Mutations at the interface between a 70-residue minibinder and Longimonas YtxJ

The site on the bacillithiol system redox-active protein YtxJ from Longimonas posed a mixed chemical problem. Small hydroxyl-bearing residues lay beside a cysteine, a proline and a tryptophan, with amides and charged side chains around them. A binder had to cover the nonpolar surfaces while finding partners for any polar groups it shielded from water.

Target sequence: MVSEMTSVADWNAAREASFEYPVLVYKHSATCPTSAWAQRNIDTWSDDHADWPVYRVTVQSSRPVSNQIAEDLSLRHETPQAIIVHNGKVVQHLNHNRVSPDRLSDALHKLDLPA

Starting binder sequence: SSRTLTREEFARLFDYYYPKLKARIDDNNDDDAADNLKLLELWGRFFEENGGSLSEDAAEDFLDFLDAIS

This is the structural model for those sequences.
Amino acid sequence: MVSEMTSVADWNAAREASFEYPVLVYKHSATCPTSAWAQRNIDTWSDDHADWPVYRVTVQSSRPVSNQIAEDLSLRHETPQAIIVHNGKVVQHLNHNRVSPDRLSDALHKLDLPA
Amino acid sequence: SSRTLTREEFARLFDYYYPKLKARIDDNNDDDAADNLKLLELWGRFFEENGGSLSEDAAEDFLDFLDAIS
Repeated sequence: MVSEMTSVADWNAAREASFEYPVLVYKHSATCPTSAWAQRNIDTWSDDHADWPVYRVTVQSSRPVSNQIAEDLSLRHETPQAIIVHNGKVVQHLNHNRVSPDRLSDALHKLDLPA
Repeated sequence: SSRTLTREEFARLFDYYYPKLKARIDDNNDDDAADNLKLLELWGRFFEENGGSLSEDAAEDFLDFLDAIS
């Protein structure tokens, strides 16, 4: 399930959820064909991992949220950028051409989470 | 930091990076470079679909993409 974050409160809720289970934070640019490509990969991956929440921010409509995420996580802003957050911290991130189904799946396997 | 790109500027950047990525593929069988070449080609099509221009936001995104593949 991909949910759009449109406020800092949405980001705060996603970060709090990361203390219960890992969450995927995805930064998207609506003016970027690389982000359009990555969005399709995220959608495909999310369909195959229905129990894993994905929280998306779209920079053009929610730049303050994107900025707050970068500040809170101490992670340089990039788009497309997929960030795995657990216990409020970055576990792994994937930028640009690395936002691919194989790399998303590999990141999940590294978490070694019980079913 | 807000700027567009002219057709001439885009072409110079495209023509600079395309053969570099191609060489990484041909010389080193570099899968990462292969992915980036496909993405650069997508940018080329996007540029032409927009009438040979990029908005300020799109130009910033393109320059960020080029920096990432440098």

All structures and binding outcomes described here were computed, and none was measured. Each mutant was made from the best design up to that point, called the parent, and compared with it.

The starting binder met the target with its second and third helices. On the second, D32 formed a hydrogen bond to target N97 and a salt bridge to target R98, while N36 rested against N97 and L39 against target T34, W37 and N97. Binder W43 covered target C32 and P33 and hydrogen-bonded to T34, and binder F46 also lay on P33. On the third helix, D57 touched target T31, D61 hydrogen-bonded to target S29 and T31 beside C32, and A68 met target H96.

The first mutant, F46Y, outperformed the starting design in silico and became the parent. Both aromatic side chains lay against target P33, a common pairing with the proline ring. The added hydroxyl may have suited a partly exposed position, but no new contact explained the gain.

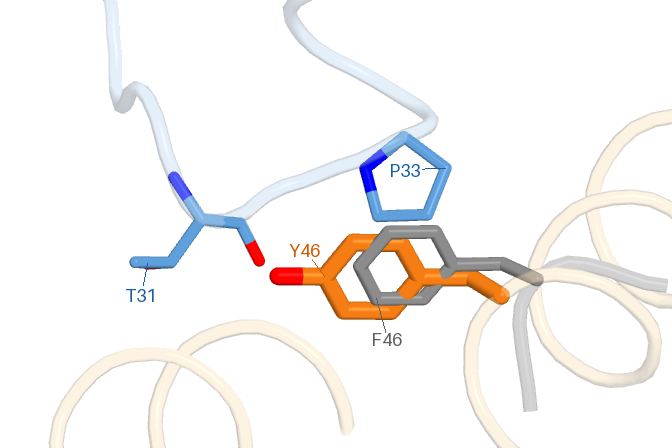
F46Y near target T31 and P33, with the old side chain in gray, the new one in orange and target residues in blue. Only one of the repeated predictions is pictured each time, with dashes for its possible hydrogen bonds; the text counts only contacts that most of the models share.

With D61E, predicted affinity was much lower. In the parent, the aspartate hydrogen-bonded to target S29, T31 and T79. The glutamate still reached S29 and touched C32, but lost both threonines. In this background, the extra methylene apparently placed the carboxylate poorly among the hydroxyls.

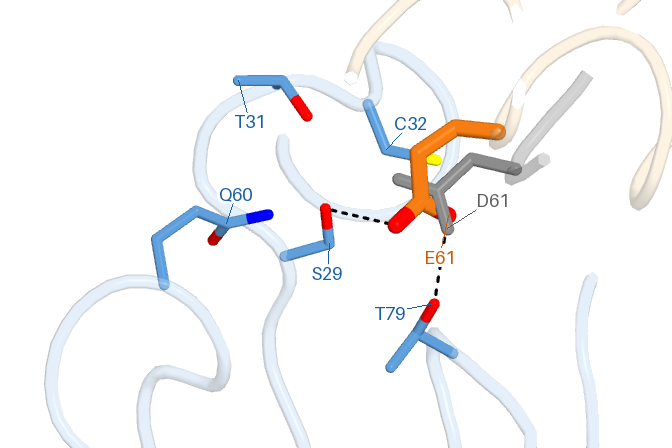
D61E among target S29, T31, C32, Q60 and T79.

The mutant combining D32L and L42V came out far behind in the prediction, and no reliable bound arrangement emerged. Leucine could not reproduce the polar bonds from binder D32 to target N97 and R98, and valine had less reach than the leucine that had touched target P33. Either change could have been responsible.

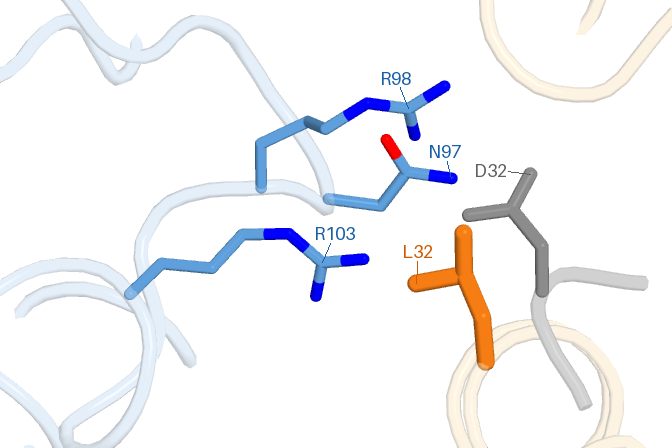
D32L beside target N97, R98 and R103.

A58S left predicted affinity essentially unchanged and was not retained. The alanine had only grazed target T31, whereas the serine lay against it and hydrogen-bonded to its backbone. Such a bond replaces bonds to water, which may be why it brought no clear benefit here.

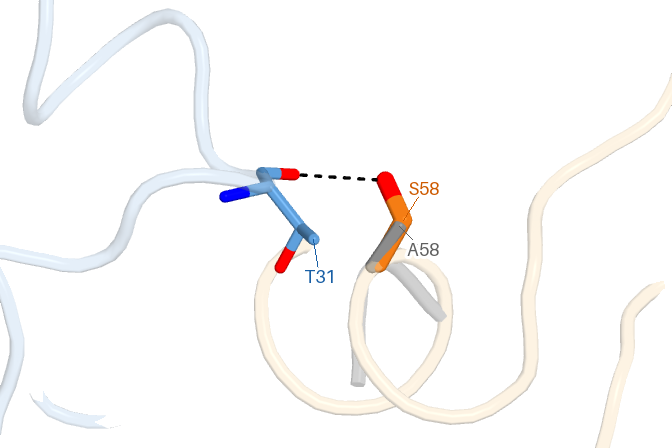
A58S next to target T31.

When L39M, S55A, D57E and D64S were introduced together, the modelled interface deteriorated sharply and the binder's placement became uncertain. Binder L39 had sat among target T34, W37 and N97, and D57 had touched target T31 and paired with R63. Binder S55 and D64 were marginal contacts. A flexible methionine may have filled the space at 39 less well, but its effect was not isolated.

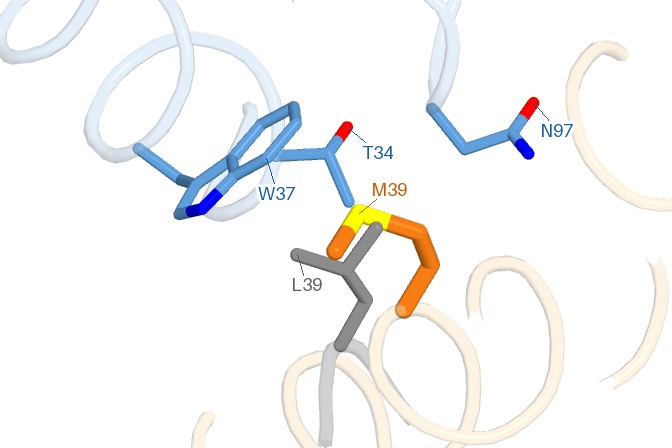
L39M with target T34, W37 and N97.

The next mutant carried L39M, Y46F, A58L and F65T, and it underperformed badly in silico, without a dependable binding mode. Besides altering position 39 and undoing the earlier tyrosine substitution, it put a bulky leucine close to target T31. It also removed a phenylalanine that only skimmed target T34 and H96 but may have supported the binder's own fold.

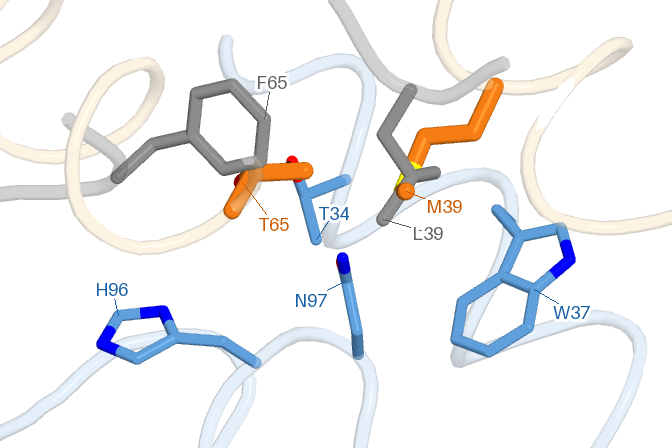
L39M and F65T near target T34, W37, H96 and N97.

For L39Y, D57W, D64L and A68K together, predicted affinity was far lower, and the complex could not be modelled with confidence. Tyrosine needed more room than leucine beside target W37, tryptophan removed the acid that paired with target R63, and lysine replaced a methyl group lying against target H96. Crowding and the lost salt bridge were both plausible causes.

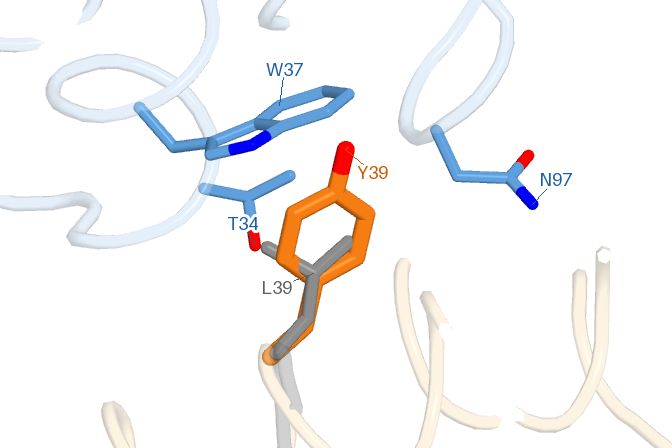
L39Y, laid onto the parent's pose, with target T34, W37 and N97.

Pairing A58S with D64A improved the modelled interface, and both mutations were carried forward. The serine again bonded to the backbone of target T31. Position 64 remained only just in reach of target H96, while binder D67 gained a salt bridge to target R76. Since A58S alone had been neutral, the benefit probably came from D64A or from the combination. Alanine favors helices, and it removed a charge from an acid-rich stretch of the binder.

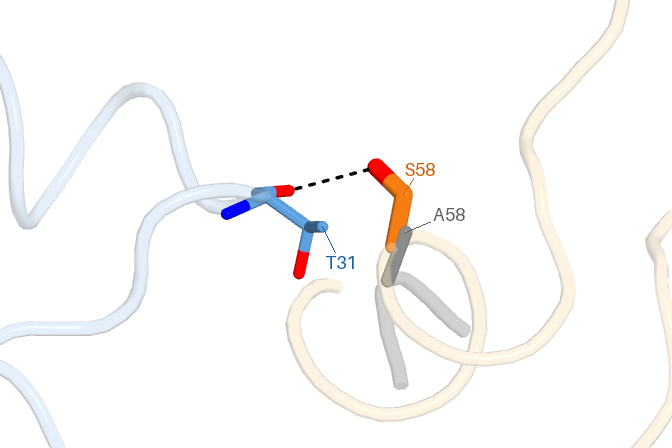
A58S, from the mutant also carrying D64A, beside target T31.

Y46A, S58R, F65D and A68M jointly put the design far behind its parent in the prediction, with no well-defined complex. The mutations removed the ring on target P33, replaced the serine at target T31 with a long cation, turned a hydrophobic residue into an acid and enlarged the side chain facing target H96. Their individual costs could not be separated.

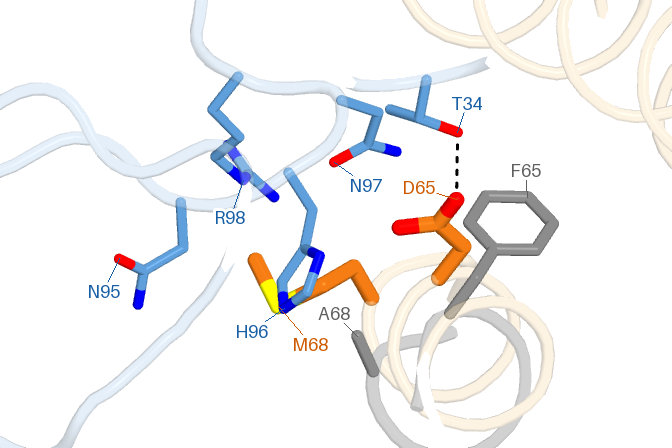
F65D and A68M near target T34, N95, H96, N97 and R98.

The double mutant S58T and A64P also underperformed by a wide margin in silico and could not be placed reliably. Threonine kept a hydroxyl for the backbone of target T31, though it added a branch. Proline was the likelier cause, since it lacks the backbone hydrogen needed to continue a helix and fell within the one carrying binder S58 and D61.

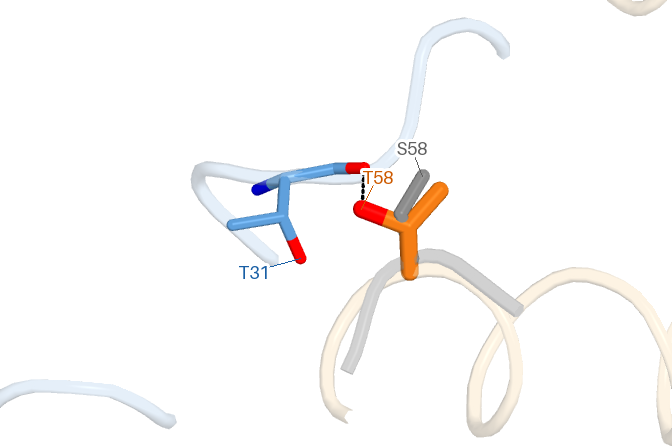
S58T beside target T31.

With N36Q, L39M, L42I and F65K, the modelled interface deteriorated greatly and its geometry was left in doubt. The first three mutations reshaped side chains that had met target N97, W37 and P33, and the last put a charge in place of an aromatic ring. L39M and replacement of binder F65 had now each recurred in poor mutants, although always alongside other changes.

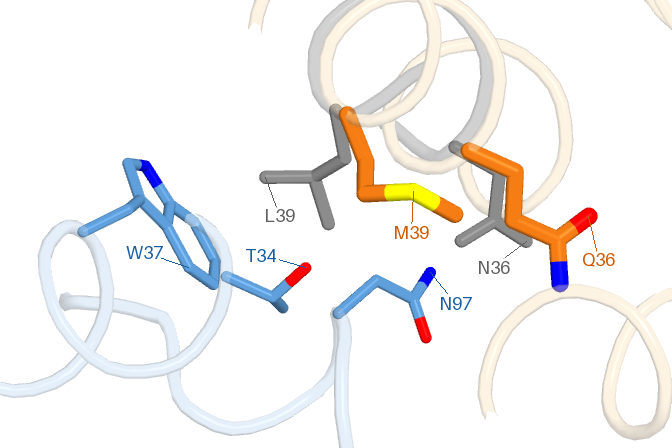
L39M and N36Q, laid onto the parent's pose, with target T34, W37 and N97.

D35H, N36T, L39I and D61E together gave much higher predicted affinity, and this mutant became the parent. Binder D35 had touched target N97 and paired with R103. The histidine instead lay against target W37 and S100 and hydrogen-bonded to D102. Binder T36 hydrogen-bonded to N97, which the asparagine had merely touched, and I39 kept the leucine's contacts with target T34, W37 and N97. Binder E61 bonded to target S29, T31 and T79, whereas the aspartate in this parent had missed T79.

Elsewhere, binder L42 moved from target P33 to W37, binder D32 lost its bond to N97, and binder D57 left target T31. Binder D31 and D32 also came close to the like-charged target D102. D61E had been costly on its own, so its better fit here suggested that the preferred length depended on the surrounding residues. No single mutation could be given the credit.

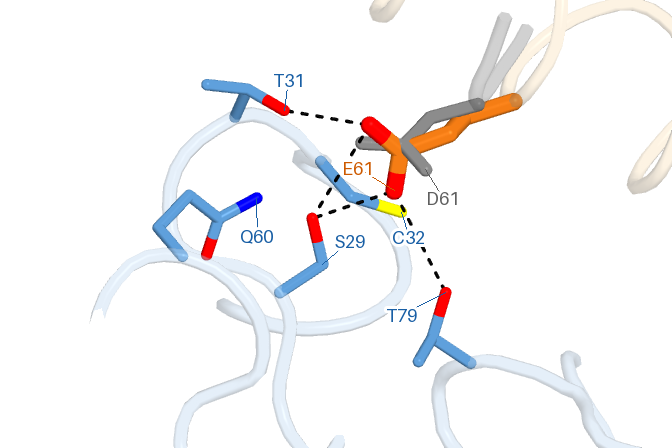
D61E in the four-mutation design, among target S29, T31, C32, Q60 and T79.

W43L with S58H came out far behind in the prediction, leaving no trustworthy model of the complex. The tryptophan had both covered target C32 and P33 and hydrogen-bonded to T34, whereas leucine is smaller and has no side-chain donor. Histidine may also have been too large for the serine's place against the backbone of target T31.

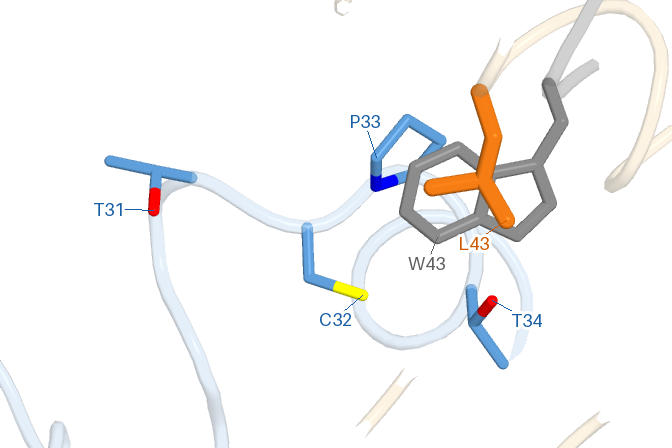
W43L with target T31, C32, P33 and T34.

The mutant carrying D31Q, H35N, T36A and D57E outperformed its parent in silico, and all four mutations were retained. Binder Q31 removed a negative charge near target D102, and binder D32 no longer sat close to that acid, instead making a backbone hydrogen bond with target N97. Binder D57 had lacked a steady partner, but the longer glutamate lay against target Q60, hydrogen-bonded to it and formed a salt bridge with R63.

Binder N35 kept the contact with target W37 but gave up S100 and D102, and A36 touched N97 without the threonine's hydrogen bond. The contacts of binder E61 with target T79 and binder I69 with N97 also faded. Better charge matching plausibly outweighed these losses.

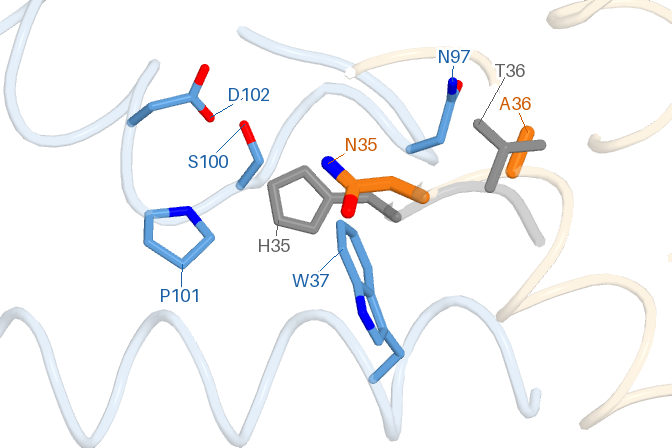
H35N and T36A near target W37, N97, S100, P101 and D102.

After D32N, E57P, F65T and I69Y, predicted affinity was far lower and the binder shifted on the target. The neutral asparagine lost the salt bridges to target R98 and R103, and the proline lost Q60 and R63. Binder T65 made no lasting contact. Binder Y69 settled against target N97 more fully than the isoleucine had, but this evidently did not compensate.

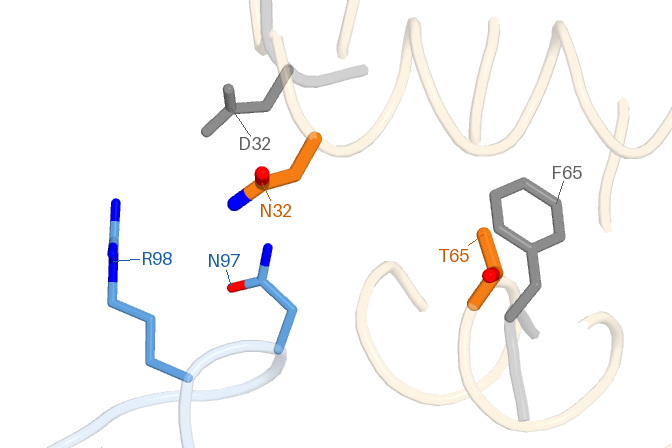
D32N and F65T near target N97 and R98, with the parent binder laid onto the mutant's pose.

T4P, D15N, D27R and F47L caused a large deterioration of the modelled interface. None of these positions steadily touched the target before or after, yet the binder moved. Binder W43 lost target C32 and binder E57 lost target Q60, while binder L54 reached P33 and binder E56 reached C32 and T34. The effect was presumably indirect, perhaps through altered packing between the binder's helices.

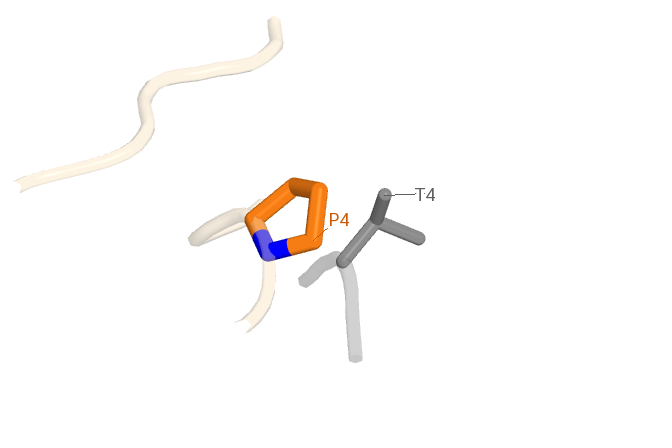
T4P, with no target residue close enough to be drawn.

The combination of N35T, A36L, Y46R and E57M underperformed severely in silico, and no convincing bound position was found. It introduced a branched residue beside target W37, added bulk against target N97 and removed the aromatic ring from target P33. Methionine also lacked the carboxylate that had engaged target Q60 and R63.

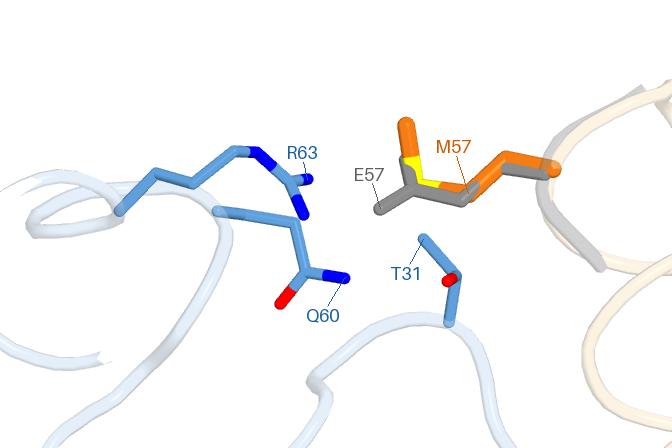
E57M, laid onto the parent's pose, with target T31, Q60 and R63.

With D32N, N35Q, Y46R and I69L, the design came out behind in the prediction, though less drastically. Binder Q35 gained a hydrogen bond to target W37, R46 still lay on target P33, and L69 remained marginal. However, binder N32 lost the salt bridges and the backbone bond, and contacts of binder A36 with N97, L42 with W37 and E57 with Q60 were lost or loosened. The missing charge at 32 was a plausible contributor.

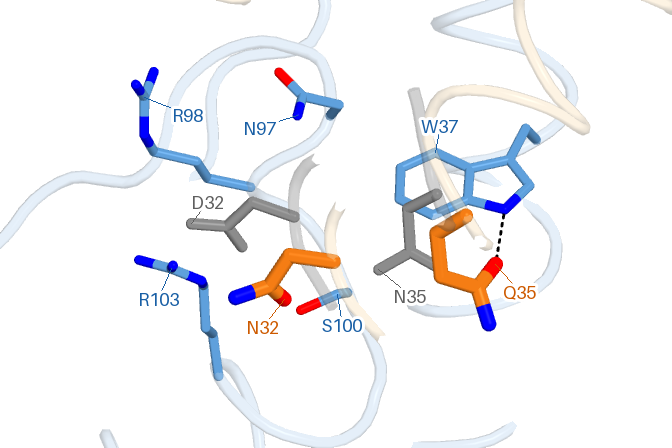
D32N and N35Q near target W37, N97, R98, S100 and R103.

L5I with E8A made no appreciable difference to predicted affinity, and the parent was kept. Both positions lay near the binder's amino terminus and had no lasting target contact with either side chain.

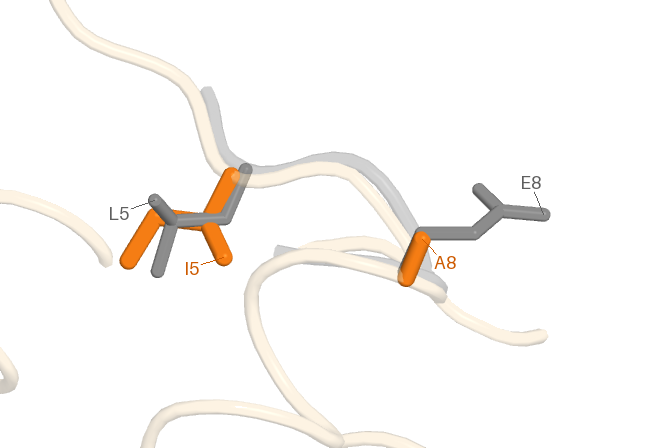
L5I and E8A, with no target residue close enough to be drawn.

The best design overall therefore differed from the start by D31Q, D35N, N36A, L39I, F46Y, D57E, A58S, D61E and D64A. Its predicted affinity was much higher, and its interface was modelled with confidence.

Final binder sequence: SSRTLTREEFARLFDYYYPKLKARIDDNNDQDAANALKILELWGRYFEENGGSLSEESAEEFLAFLDAIS

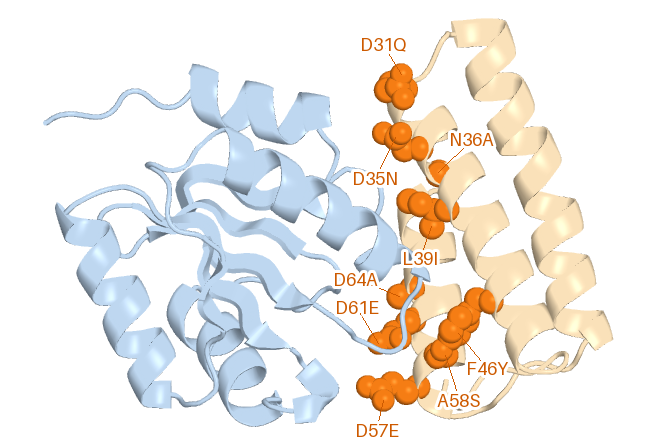
The final complex, with the target in pale blue, the binder in pale orange and side chains that differ from the start as orange spheres.

The predictions favored a nonpolar center on the binder's second helix: isoleucine or leucine at 39 and leucine at 42 against target W37, tryptophan at 43 over target C32, P33 and T34, and tyrosine at 46 on P33. Around this center they favored acids at 32 for target R98 and R103, at 57 for target Q60 and R63, and at 61 for target S29 and T31. Glutamate served at both 57 and 61 in the final design, although the best length at 61 depended on context. Small residues suited 36, 58 and 68, facing target N97, T31 and H96, as did alanine at 64 and neutral polar residues at 31 and 35.

The predictions argued against negative charge close to target D102, loss of the acids facing the arginines, bulk at the small positions, methionine or tyrosine at 39, proline in the third helix and polar replacements for binder F65. Most of these preferences came from mutants with several changes, so they were better supported as a pattern than as rules for single residues.